The starting design is a 115-residue nanobody that sits against a GntR family transcriptional regulator from Actinomycetes, with its CDR2 loop laid along one of the target's strands.

Target sequence: MTPAPGGPPERTDERQPVGEYGRLPKHETLRRRLRREIGHREPHSLLPTERELAVRYQVSRSTVRQALDALAEAGAVYRVHGAGTFVAAPTISKSHLLTSFTEDMQARGLQAGTRILAFDETEAGRRTAEDLGTEPTEKVTRLVRLRTADARPMCLETAHLRSARVPGLLARDDLDGSLYRILEREYGLHLVRAEQAWTAVTLDERSAALLGVPSGSAAFHVRRVGMDERDRPQEATTSLYRADRYDVRLTVRRTYPRDRSGPPRRPHV

Starting nanobody: QLQLVESGGGLVQAGGSMRLSCAASRNVDLFPAGWHRQAPGKQRELVAKINEFSTYYADSVKGRFTISRDNTKNTVYLQMNSLKVEDTAVYYCAARDTDGSGRYWGQGTQVTVSS

Predicted structure:
Amino acid sequence: MTPAPGGPPERTDERQPVGEYGRLPKHETLRRRLRREIGHREPHSLLPTERELAVRYQVSRSTVRQALDALAEAGAVYRVHGAGTFVAAPTISKSHLLTSFTEDMQARGLQAGTRILAFDETEAGRRTAEDLGTEPTEKVTRLVRLRTADARPMCLETAHLRSARVPGLLARDDLDGSLYRILEREYGLHLVRAEQAWTAVTLDERSAALLGVPSGSAAFHVRRVGMDERDRPQEATTSLYRADRYDVRLTVRRTYPRDRSGPPRRPHV
Amino acid sequence: QLQLVESGGGLVQAGGSMRLSCAASRNVDLFPAGWHRQAPGKQRELVAKINEFSTYYADSVKGRFTISRDNTKNTVYLQMNSLKVEDTAVYYCAARDTDGSGRYWGQGTQVTVSS
């Protein structure tokens, strides 16, 4: 069944401004076509040049550039000067909802703060060893922080790192801010992916007192395992967020099967 | 604005004991707080630090030194027992302001352990 062209309520009204409301500009049409083609390509693969795309789709190079600029802003491609335009790795949007505590507070117009409660070495124990893929008796460096917004407690966070991976961290004579900056700069530890599990809990007396809420108050318990470039677990974190002042927002998307005429494609992290 | 004032240093014979004090100029949380030392010709080193629920000691002082805090007096202490000639140094108190204004140091106090 083909839609009839030119019906009065359906068709583009000729008396309306051309190109503003009833049809797509050439660069938006191209953007949509390229977005579909990118879905069939391997991450980090090289796209044809702007000139090649202009010839293929019979459009100007400026139209191609506009389409590619829009895709780059959406995170679907990236440019490397002198080398071309590449397919970006597909990502699940959950990371937008799992921004840093500081970023979350800034988005809400609040000032983030931190009170360090403990920074020492202990044995991993069963749970942390499972998360880090090691033995319960392995030594781990433990950092316990009370995270605040406008000086009010929001989150009690406990992070564990394998002590063998961070020799000398505890003996440093200062910490100059972010633990993660030290890990990257001093130890070459780059966390590129994390897995998280969220559950609802009630707070025990100690945790509730630290968070400034009554015992038994609701909280989100968040378990996070951070992975390096080789997908090895490097950081295990457990956090308690007071539920009366923190919410979780997710954008979720439906995945549809792909046509098998191109190379196979697998979901990624 | 935060000032840290050390006291308690001096001369002591090996095997003896001494307590250093570090008083803050205002009533604030001083976690983390710690003691560092610098011996002649050496780099400053962390000796001990205290957080709200944990302590850390350098290996060279474990079992001999104890860090503690009196919140009512805004004071951090270093109890030094079984002192050795190697403990001779200028001892500095350090603390961080938890609202991000940076790290604060005291002026230092000399500890001299004679044999």

All structures here are predictions, and every effect on binding is computed from them rather than measured. Residues are numbered sequentially along each chain, not by an antibody scheme.

The binder's Glu52 and Phe53 form backbone hydrogen bonds with target Leu117. Glu52 also makes a salt bridge to target Arg115, while Phe53 rests on target Leu117 and Leu210. Nearby, binder Asn51 touches target Ala118, and Ser54 runs along target Ala118 to Asp120. At a second patch, binder Tyr56, Leu46 and Arg103 meet target Leu170, Ala171 and Asp173, respectively. Each variant is made from the parent sequence, meaning the best design so far.

Is the interaction with the target likely to be reinforced by Asn51Ile + Phe53Tyr + Ser54Tyr? No, it is likely undermined. All three original residues lie along the target strand, and the variant cannot be placed reliably. Added bulk may crowd this close fit, but there are no new contacts to confirm that.

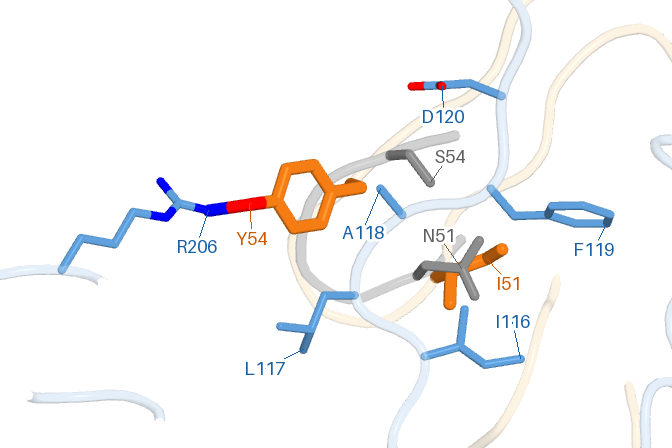
Ser54Tyr and Asn51Ile beside target Ile116 to Asp120, with old side chains gray, new ones orange and target residues blue. The close-ups each come from a single predicted structure, whose polar contacts are dashed; only those that persist from model to model count as bonds in the text.

Should Leu30Phe + Asn51Leu be considered a gain-of-binding variant? Yes, the predicted gain is large. Binder Leu30 has no consistent contact, whereas Phe30 lies against target Arg115, a favorable partner for an aromatic ring. Leu51 trades asparagine's contact with target Ala118 for the hydrophobic Ile116 and Phe119. The nanobody shifts, and its Arg96 settles against target Asp173. Either mutation could drive the gain, and both enter the parent sequence.

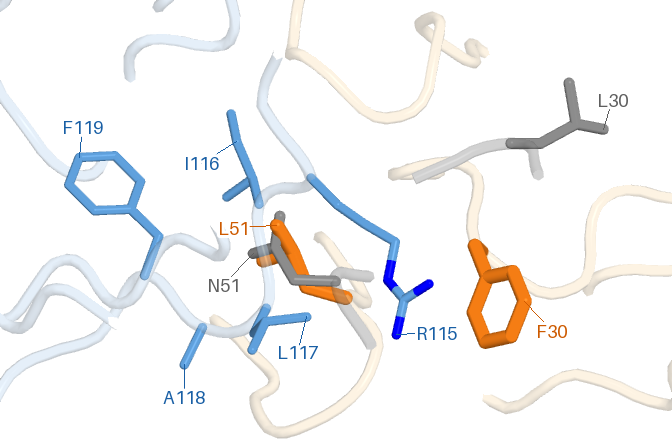
Asn51Leu and Leu30Phe beside target Arg115 to Phe119.

Does Glu52Val + Phe53Asp + Arg96Phe confer improved recognition of the target? No, predicted recognition worsens sharply, and no credible complex emerges. The mutations remove the side chains that form salt bridges to target Arg115 and Asp173, and put a charge where a ring covered target Leu117. Any of these could be costly.

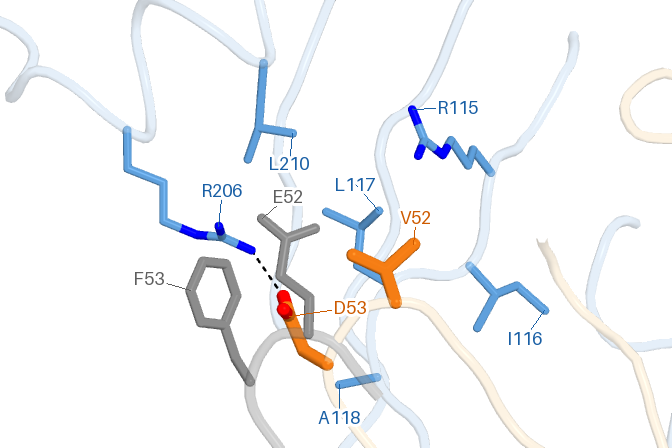
Phe53Asp and Glu52Val with target Arg115, Leu117 and Leu210.

With Tyr56Trp + Arg96Trp, is binding to the target tightened or loosened? Loosened, by the look of the model. Trp56 keeps tyrosine's contacts with target Leu170 and Ala171. Trp96 touches target Asp176 but gives up arginine's salt bridge and hydrogen bond to Asp173, and binder Phe30 leaves target Arg115. The contacts point to position 96, without isolating it.

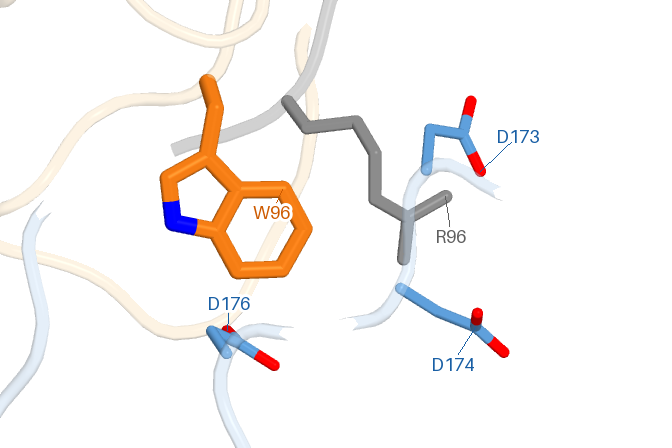
Arg96Trp with target Asp173, Asp174 and Asp176.

Is the interaction likely to be reinforced by Glu52Val + Arg96Trp + Asp99Asn? No, it is predicted to be undermined. Val52 keeps the backbone bond to target Leu117 but cannot pair with Arg115, and Trp96 again leaves target Asp173 for Asp176. Where Asp99 only touched target Thr114, binder Asn99 and Thr98 now hydrogen-bond to its backbone, apparently too little to repay the lost salt bridges.

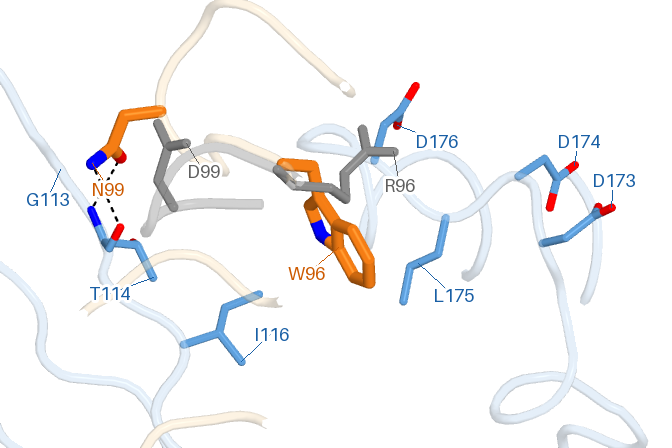
Arg96Trp and Asp99Asn with target Thr114 and Asp173 to Asp176.

Should Pro32Ile + Tyr56Trp + Thr98Val be considered a gain-of-binding variant? Yes, it is expected to gain binding. Ile32 reaches target Ile116, where proline had no stable contact, and binder Leu51 extends onto target Leu117 and Ala118. Trp56 stays on target Leu170 and Ala171, while Val98 keeps threonine's contact with target Arg115 and backbone bond to Ile116. Fuller hydrophobic cover of the strand is a plausible reason. All three mutations are carried forward.

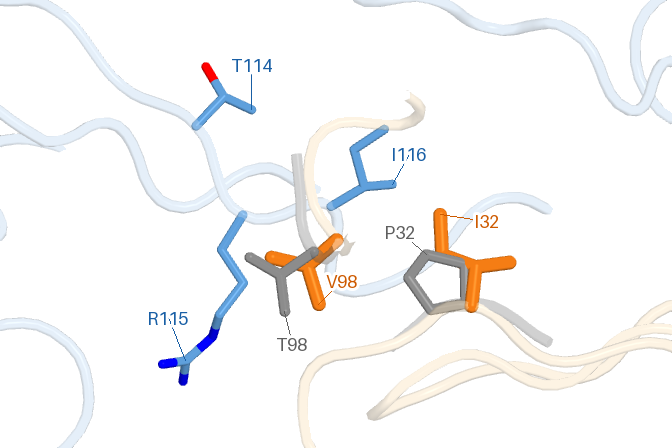
Thr98Val and Pro32Ile with target Thr114, Arg115 and Ile116.

Does Arg96His + Asp99Gly confer improved recognition? No, modelled recognition worsens. In the parent sequence, Arg96 now forms its salt bridge with target Asp176, and the shorter, mostly neutral histidine offers a hydrogen bond instead. Gly99 replaces a barely engaged aspartate and bonds to target Asp176 through its backbone. However, the nanobody moves and its Val98 loses the backbone bond to target Ile116, which may add to the cost.

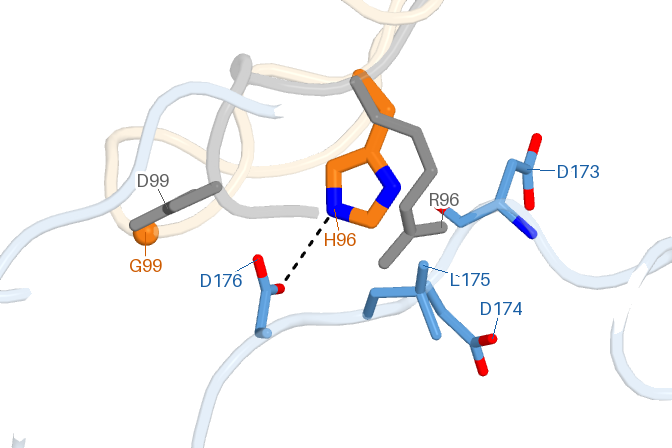
Arg96His and Asp99Gly near target Asp173 to Asp176, with the old binder overlaid on the new pose.

With Asp29Glu + Arg96Trp + Gly100Leu, is binding tightened or loosened? Loosened, according to the prediction. Binder position 29 stays out of contact, and Trp96 holds target Asp173 but forfeits the salt bridge to Asp176. Leu100 loses glycine's backbone bond to target Asp176, perhaps because the loop needs glycine's flexibility to make it. The binder also shifts, again breaking Val98's bond to target Ile116.

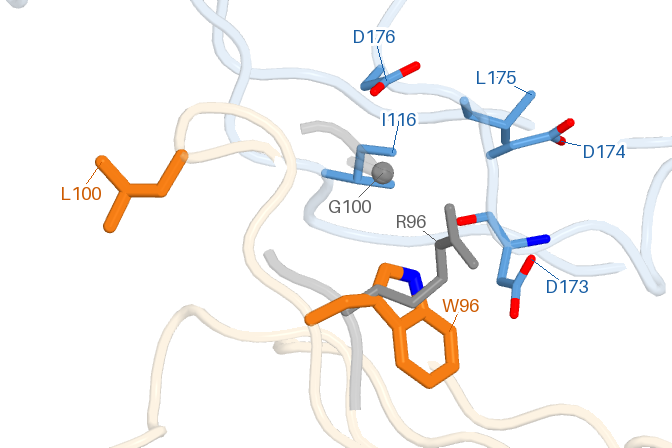
Arg96Trp and Gly100Leu with target Ile116 and Asp173 to Asp176.

Is the interaction likely to be reinforced by Arg96Trp + Asp99Asn + Gly102Arg? Yes, it is predicted to be reinforced. Trp96 exchanges the salt bridge to target Asp176 for broad contact along Asp173, Asp174 and Leu175, with a hydrogen bond to the Leu175 backbone. Asn99 bonds to the backbone of target Thr114, which aspartate only grazed. Binder position 102 has no steady contact before or after, though a positive charge might suit this acidic region. Tryptophan at 96 also appears in weaker variants, so its value seems to depend on its neighbors. All three mutations join the parent sequence.

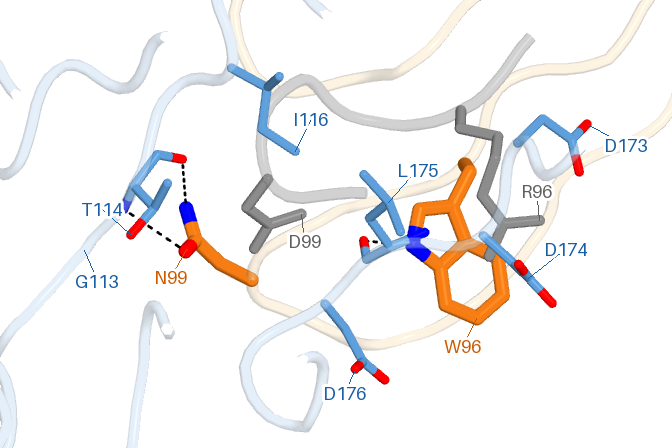
Arg96Trp and Asp99Asn beside target Thr114, Ile116 and Asp173 to Asp176.

Should Phe30Trp + Ser54Met + Trp96Lys be considered a gain-of-binding variant? No, it is predicted to lose much of its binding. Larger side chains replace those on target Arg115 and along Ala118 to Asp120, and a flexible lysine replaces the ring on the target's acidic loop. Without a dependable structure, the cause remains open.

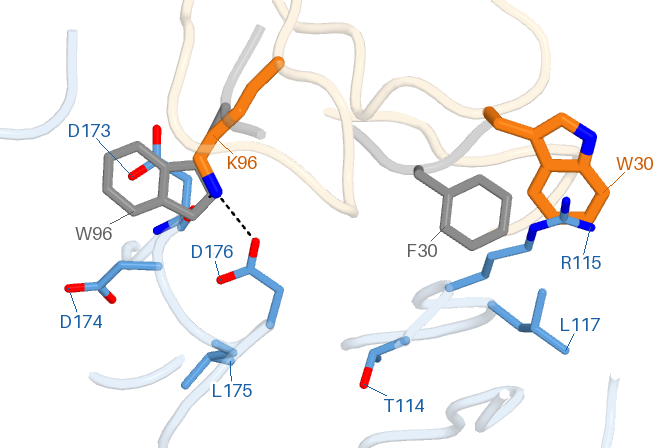
Trp96Lys and Phe30Trp with target Arg115 and Asp173 to Asp176.

Does Leu51Asp + Phe53Leu + Val98Leu confer improved recognition? No, computed recognition is far worse, and the binder finds no convincing placement. Leu51 had rested on target Ile116 and Phe119, where burying a charge should be expensive. Reshaping Phe53 on target Leu117 and Leu210, or Val98 on target Ile116 and Asp176, may also contribute.

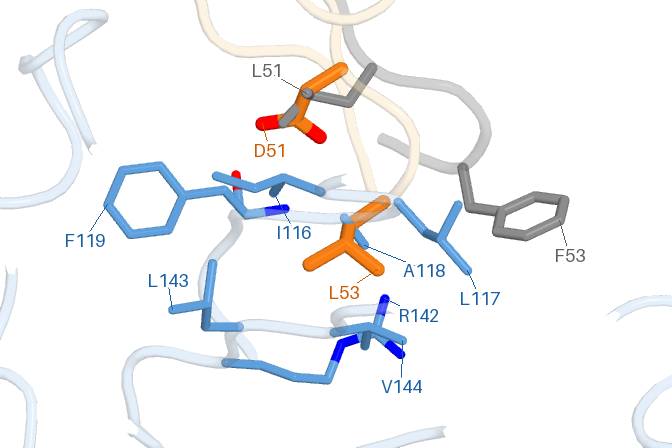
Phe53Leu and Leu51Asp near target Ile116 to Phe119, with the variant overlaid on the earlier pose.

With Phe53Arg + Asn99Leu, is binding tightened or loosened? Greatly loosened, the model suggests. Arginine brings a charge to the position that covered target Leu117 and Leu210, and leucine removes the polar side chain from the residue bonded to target Thr114. Both explanations are inferred from chemistry, since the variant's placement is uncertain.

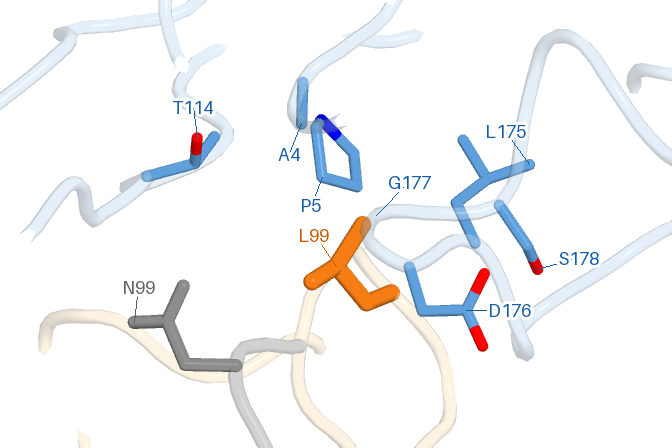
Asn99Leu near target Thr114 and Leu175 to Ser178, with the variant overlaid on the earlier pose.

Is the interaction likely to be reinforced by Asp29Glu + Lys49Arg + Arg103Lys? No, it is predicted to stay about as it is. Glu29 remains unengaged, Arg49 keeps lysine's hydrogen bonds to the backbones of target Leu170 and Arg172, and Lys103 preserves the salt bridge to target Asp173. New bonds to the backbones of target Phe119 and Asp173 may be offset by losses elsewhere, including Trp96's bond to target Leu175. These charge-preserving swaps seem tolerated, but the parent sequence is unchanged.

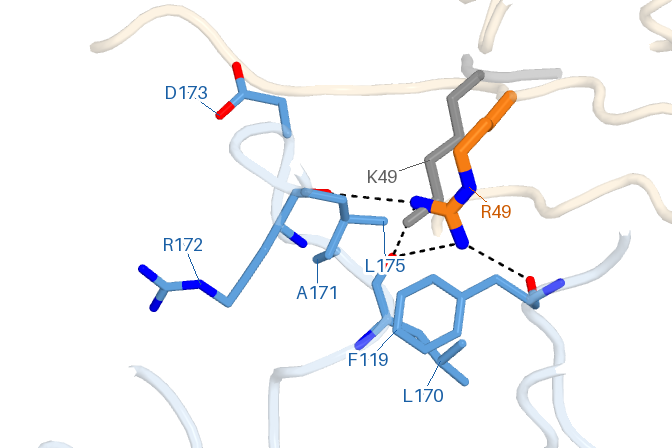
Lys49Arg with target Phe119 and Leu170 to Asp173.

Should Asp29Glu + Phe53Gly + Trp56Tyr be considered a gain-of-binding variant? No, a large loss is expected. Glu29 still makes no stable contact, and Tyr56 covers the same target residues as tryptophan. Gly53 keeps the backbone bond to target Leu117 but has no side chain to lay on Leu117 and Leu210. The missing ring is the likeliest cause, suggesting that backbone pairing alone is not enough.

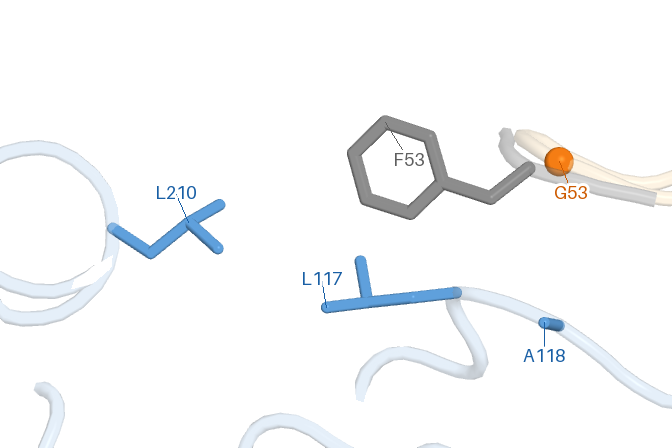
Phe53Gly with target Leu117, Ala118 and Leu210.

Does Glu52Val + Phe53Gly + Ser101Ala confer improved recognition? No, recognition is predicted to worsen greatly. Val52 still touches target Leu117, but the salt bridge to Arg115 and the backbone pairing with Leu117 disappear, and Gly53 disengages. Binder Ser54 lifts off target Ala118 and Asp120, while Ala101 lacks serine's hydrogen bond to target Asp176. CDR2 appears to be peeling away from the strand.

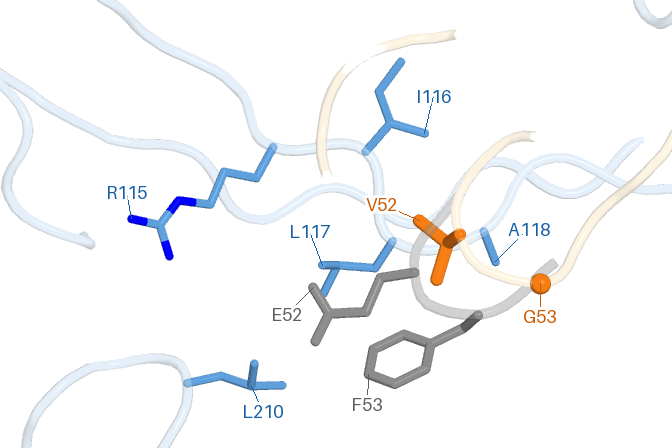
Glu52Val and Phe53Gly with target Arg115 to Ala118 and Leu210.

With Val98Ser + Asn99Trp, is binding tightened or loosened? Much loosened, by the look of the prediction. Ser98 loses valine's contacts with target Ile116 and Asp176. Trp99 drops the bond to target Thr114 and lodges among Ile116, Leu143, Leu175, Gly177 and Leu179. The nanobody moves, losing the packing of its Ile32 and Leu46 on target Asp173 and of Lys49 on target Phe119. A bulky residue can apparently displace more than it contributes.

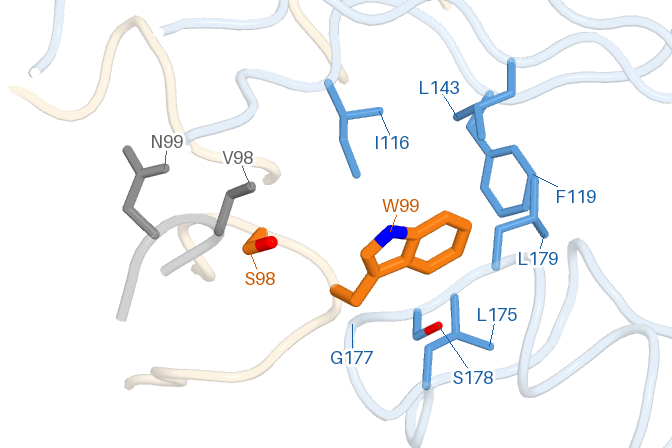
Asn99Trp and Val98Ser near target Ile116, Leu143, Leu175 and Leu179, with the old binder overlaid on the new pose.

Is the interaction likely to be reinforced by Ile32Ala + Phe53Trp + Ser101Asn? No, it is expected to be badly undermined. Trp53 retains phenylalanine's contacts and adds target Val144 and Arg206. Yet Ala32 no longer reaches target Asp173, and Asn101 merely brushes target Asp176, to which serine had bonded. Binder Leu46 and Lys49 also lose packing, so a weaker grip on the acidic loop may outweigh the larger ring.

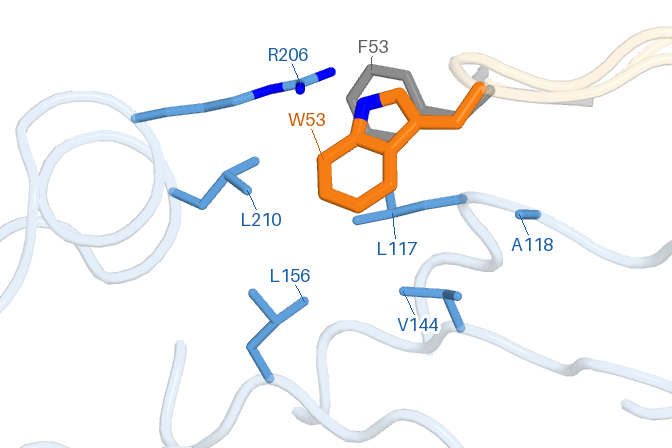
Phe53Trp with target Leu117, Val144, Arg206 and Leu210.

The best design overall carries Leu30Phe + Pro32Ile + Asn51Leu + Tyr56Trp + Arg96Trp + Thr98Val + Asp99Asn + Gly102Arg. It is predicted to bind far better than the starting nanobody, with a confidently modelled interface.

Final sequence: QLQLVESGGGLVQAGGSMRLSCAASRNVDFFIAGWHRQAPGKQRELVAKILEFSTWYADSVKGRFTISRDNTKNTVYLQMNSLKVEDTAVYYCAAWDVNGSRRYWGQGTQVTVSS

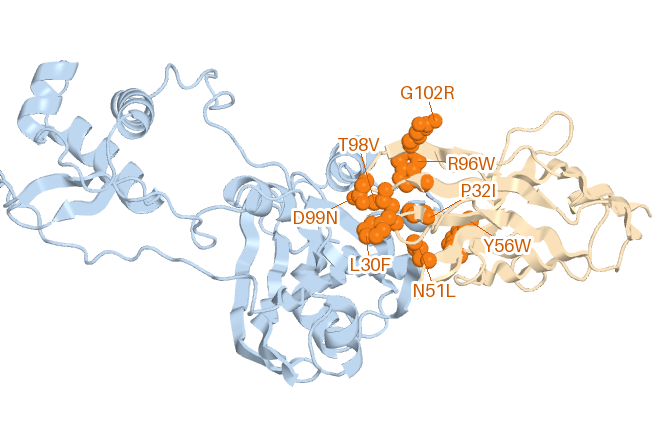
The whole final complex, with the target pale blue, the binder pale orange and side chains that differ from the start as orange spheres.

The predictions favor a binder that holds both the target's strand from Thr114 to Asp120 and its acidic loop from Asp173 to Asp176, though individual preferences are inferred from combined mutations. Along the strand, binder positions 52 and 53 supply backbone pairing, with glutamate at 52 for target Arg115 and phenylalanine at 53 for target Leu117 and Leu210. Around them, the favored binder has leucine at 51, a small serine at 54 and phenylalanine at 30, plus an aromatic ring at 56 over target Leu170 and Ala171.

At the loop, the models favor polar partners supported by packing. Binder His36 and a positive residue at 103 engage target Asp173, Ser101 bonds to target Asp176, and a basic residue at 49 bonds to the nearby target backbone. Binder Ile32, Trp96 and Val98 provide close contact, while Asn99 bonds to target Thr114. The tryptophan appears in a gain only alongside Asn99 and Arg102.

The predictions argue against replacing binder Phe53, removing the charge at 52, adding one at 51, or putting bulky hydrophobic residues at 54, 99 or 100. New contacts seem to help most when the hold on both strand and loop survives.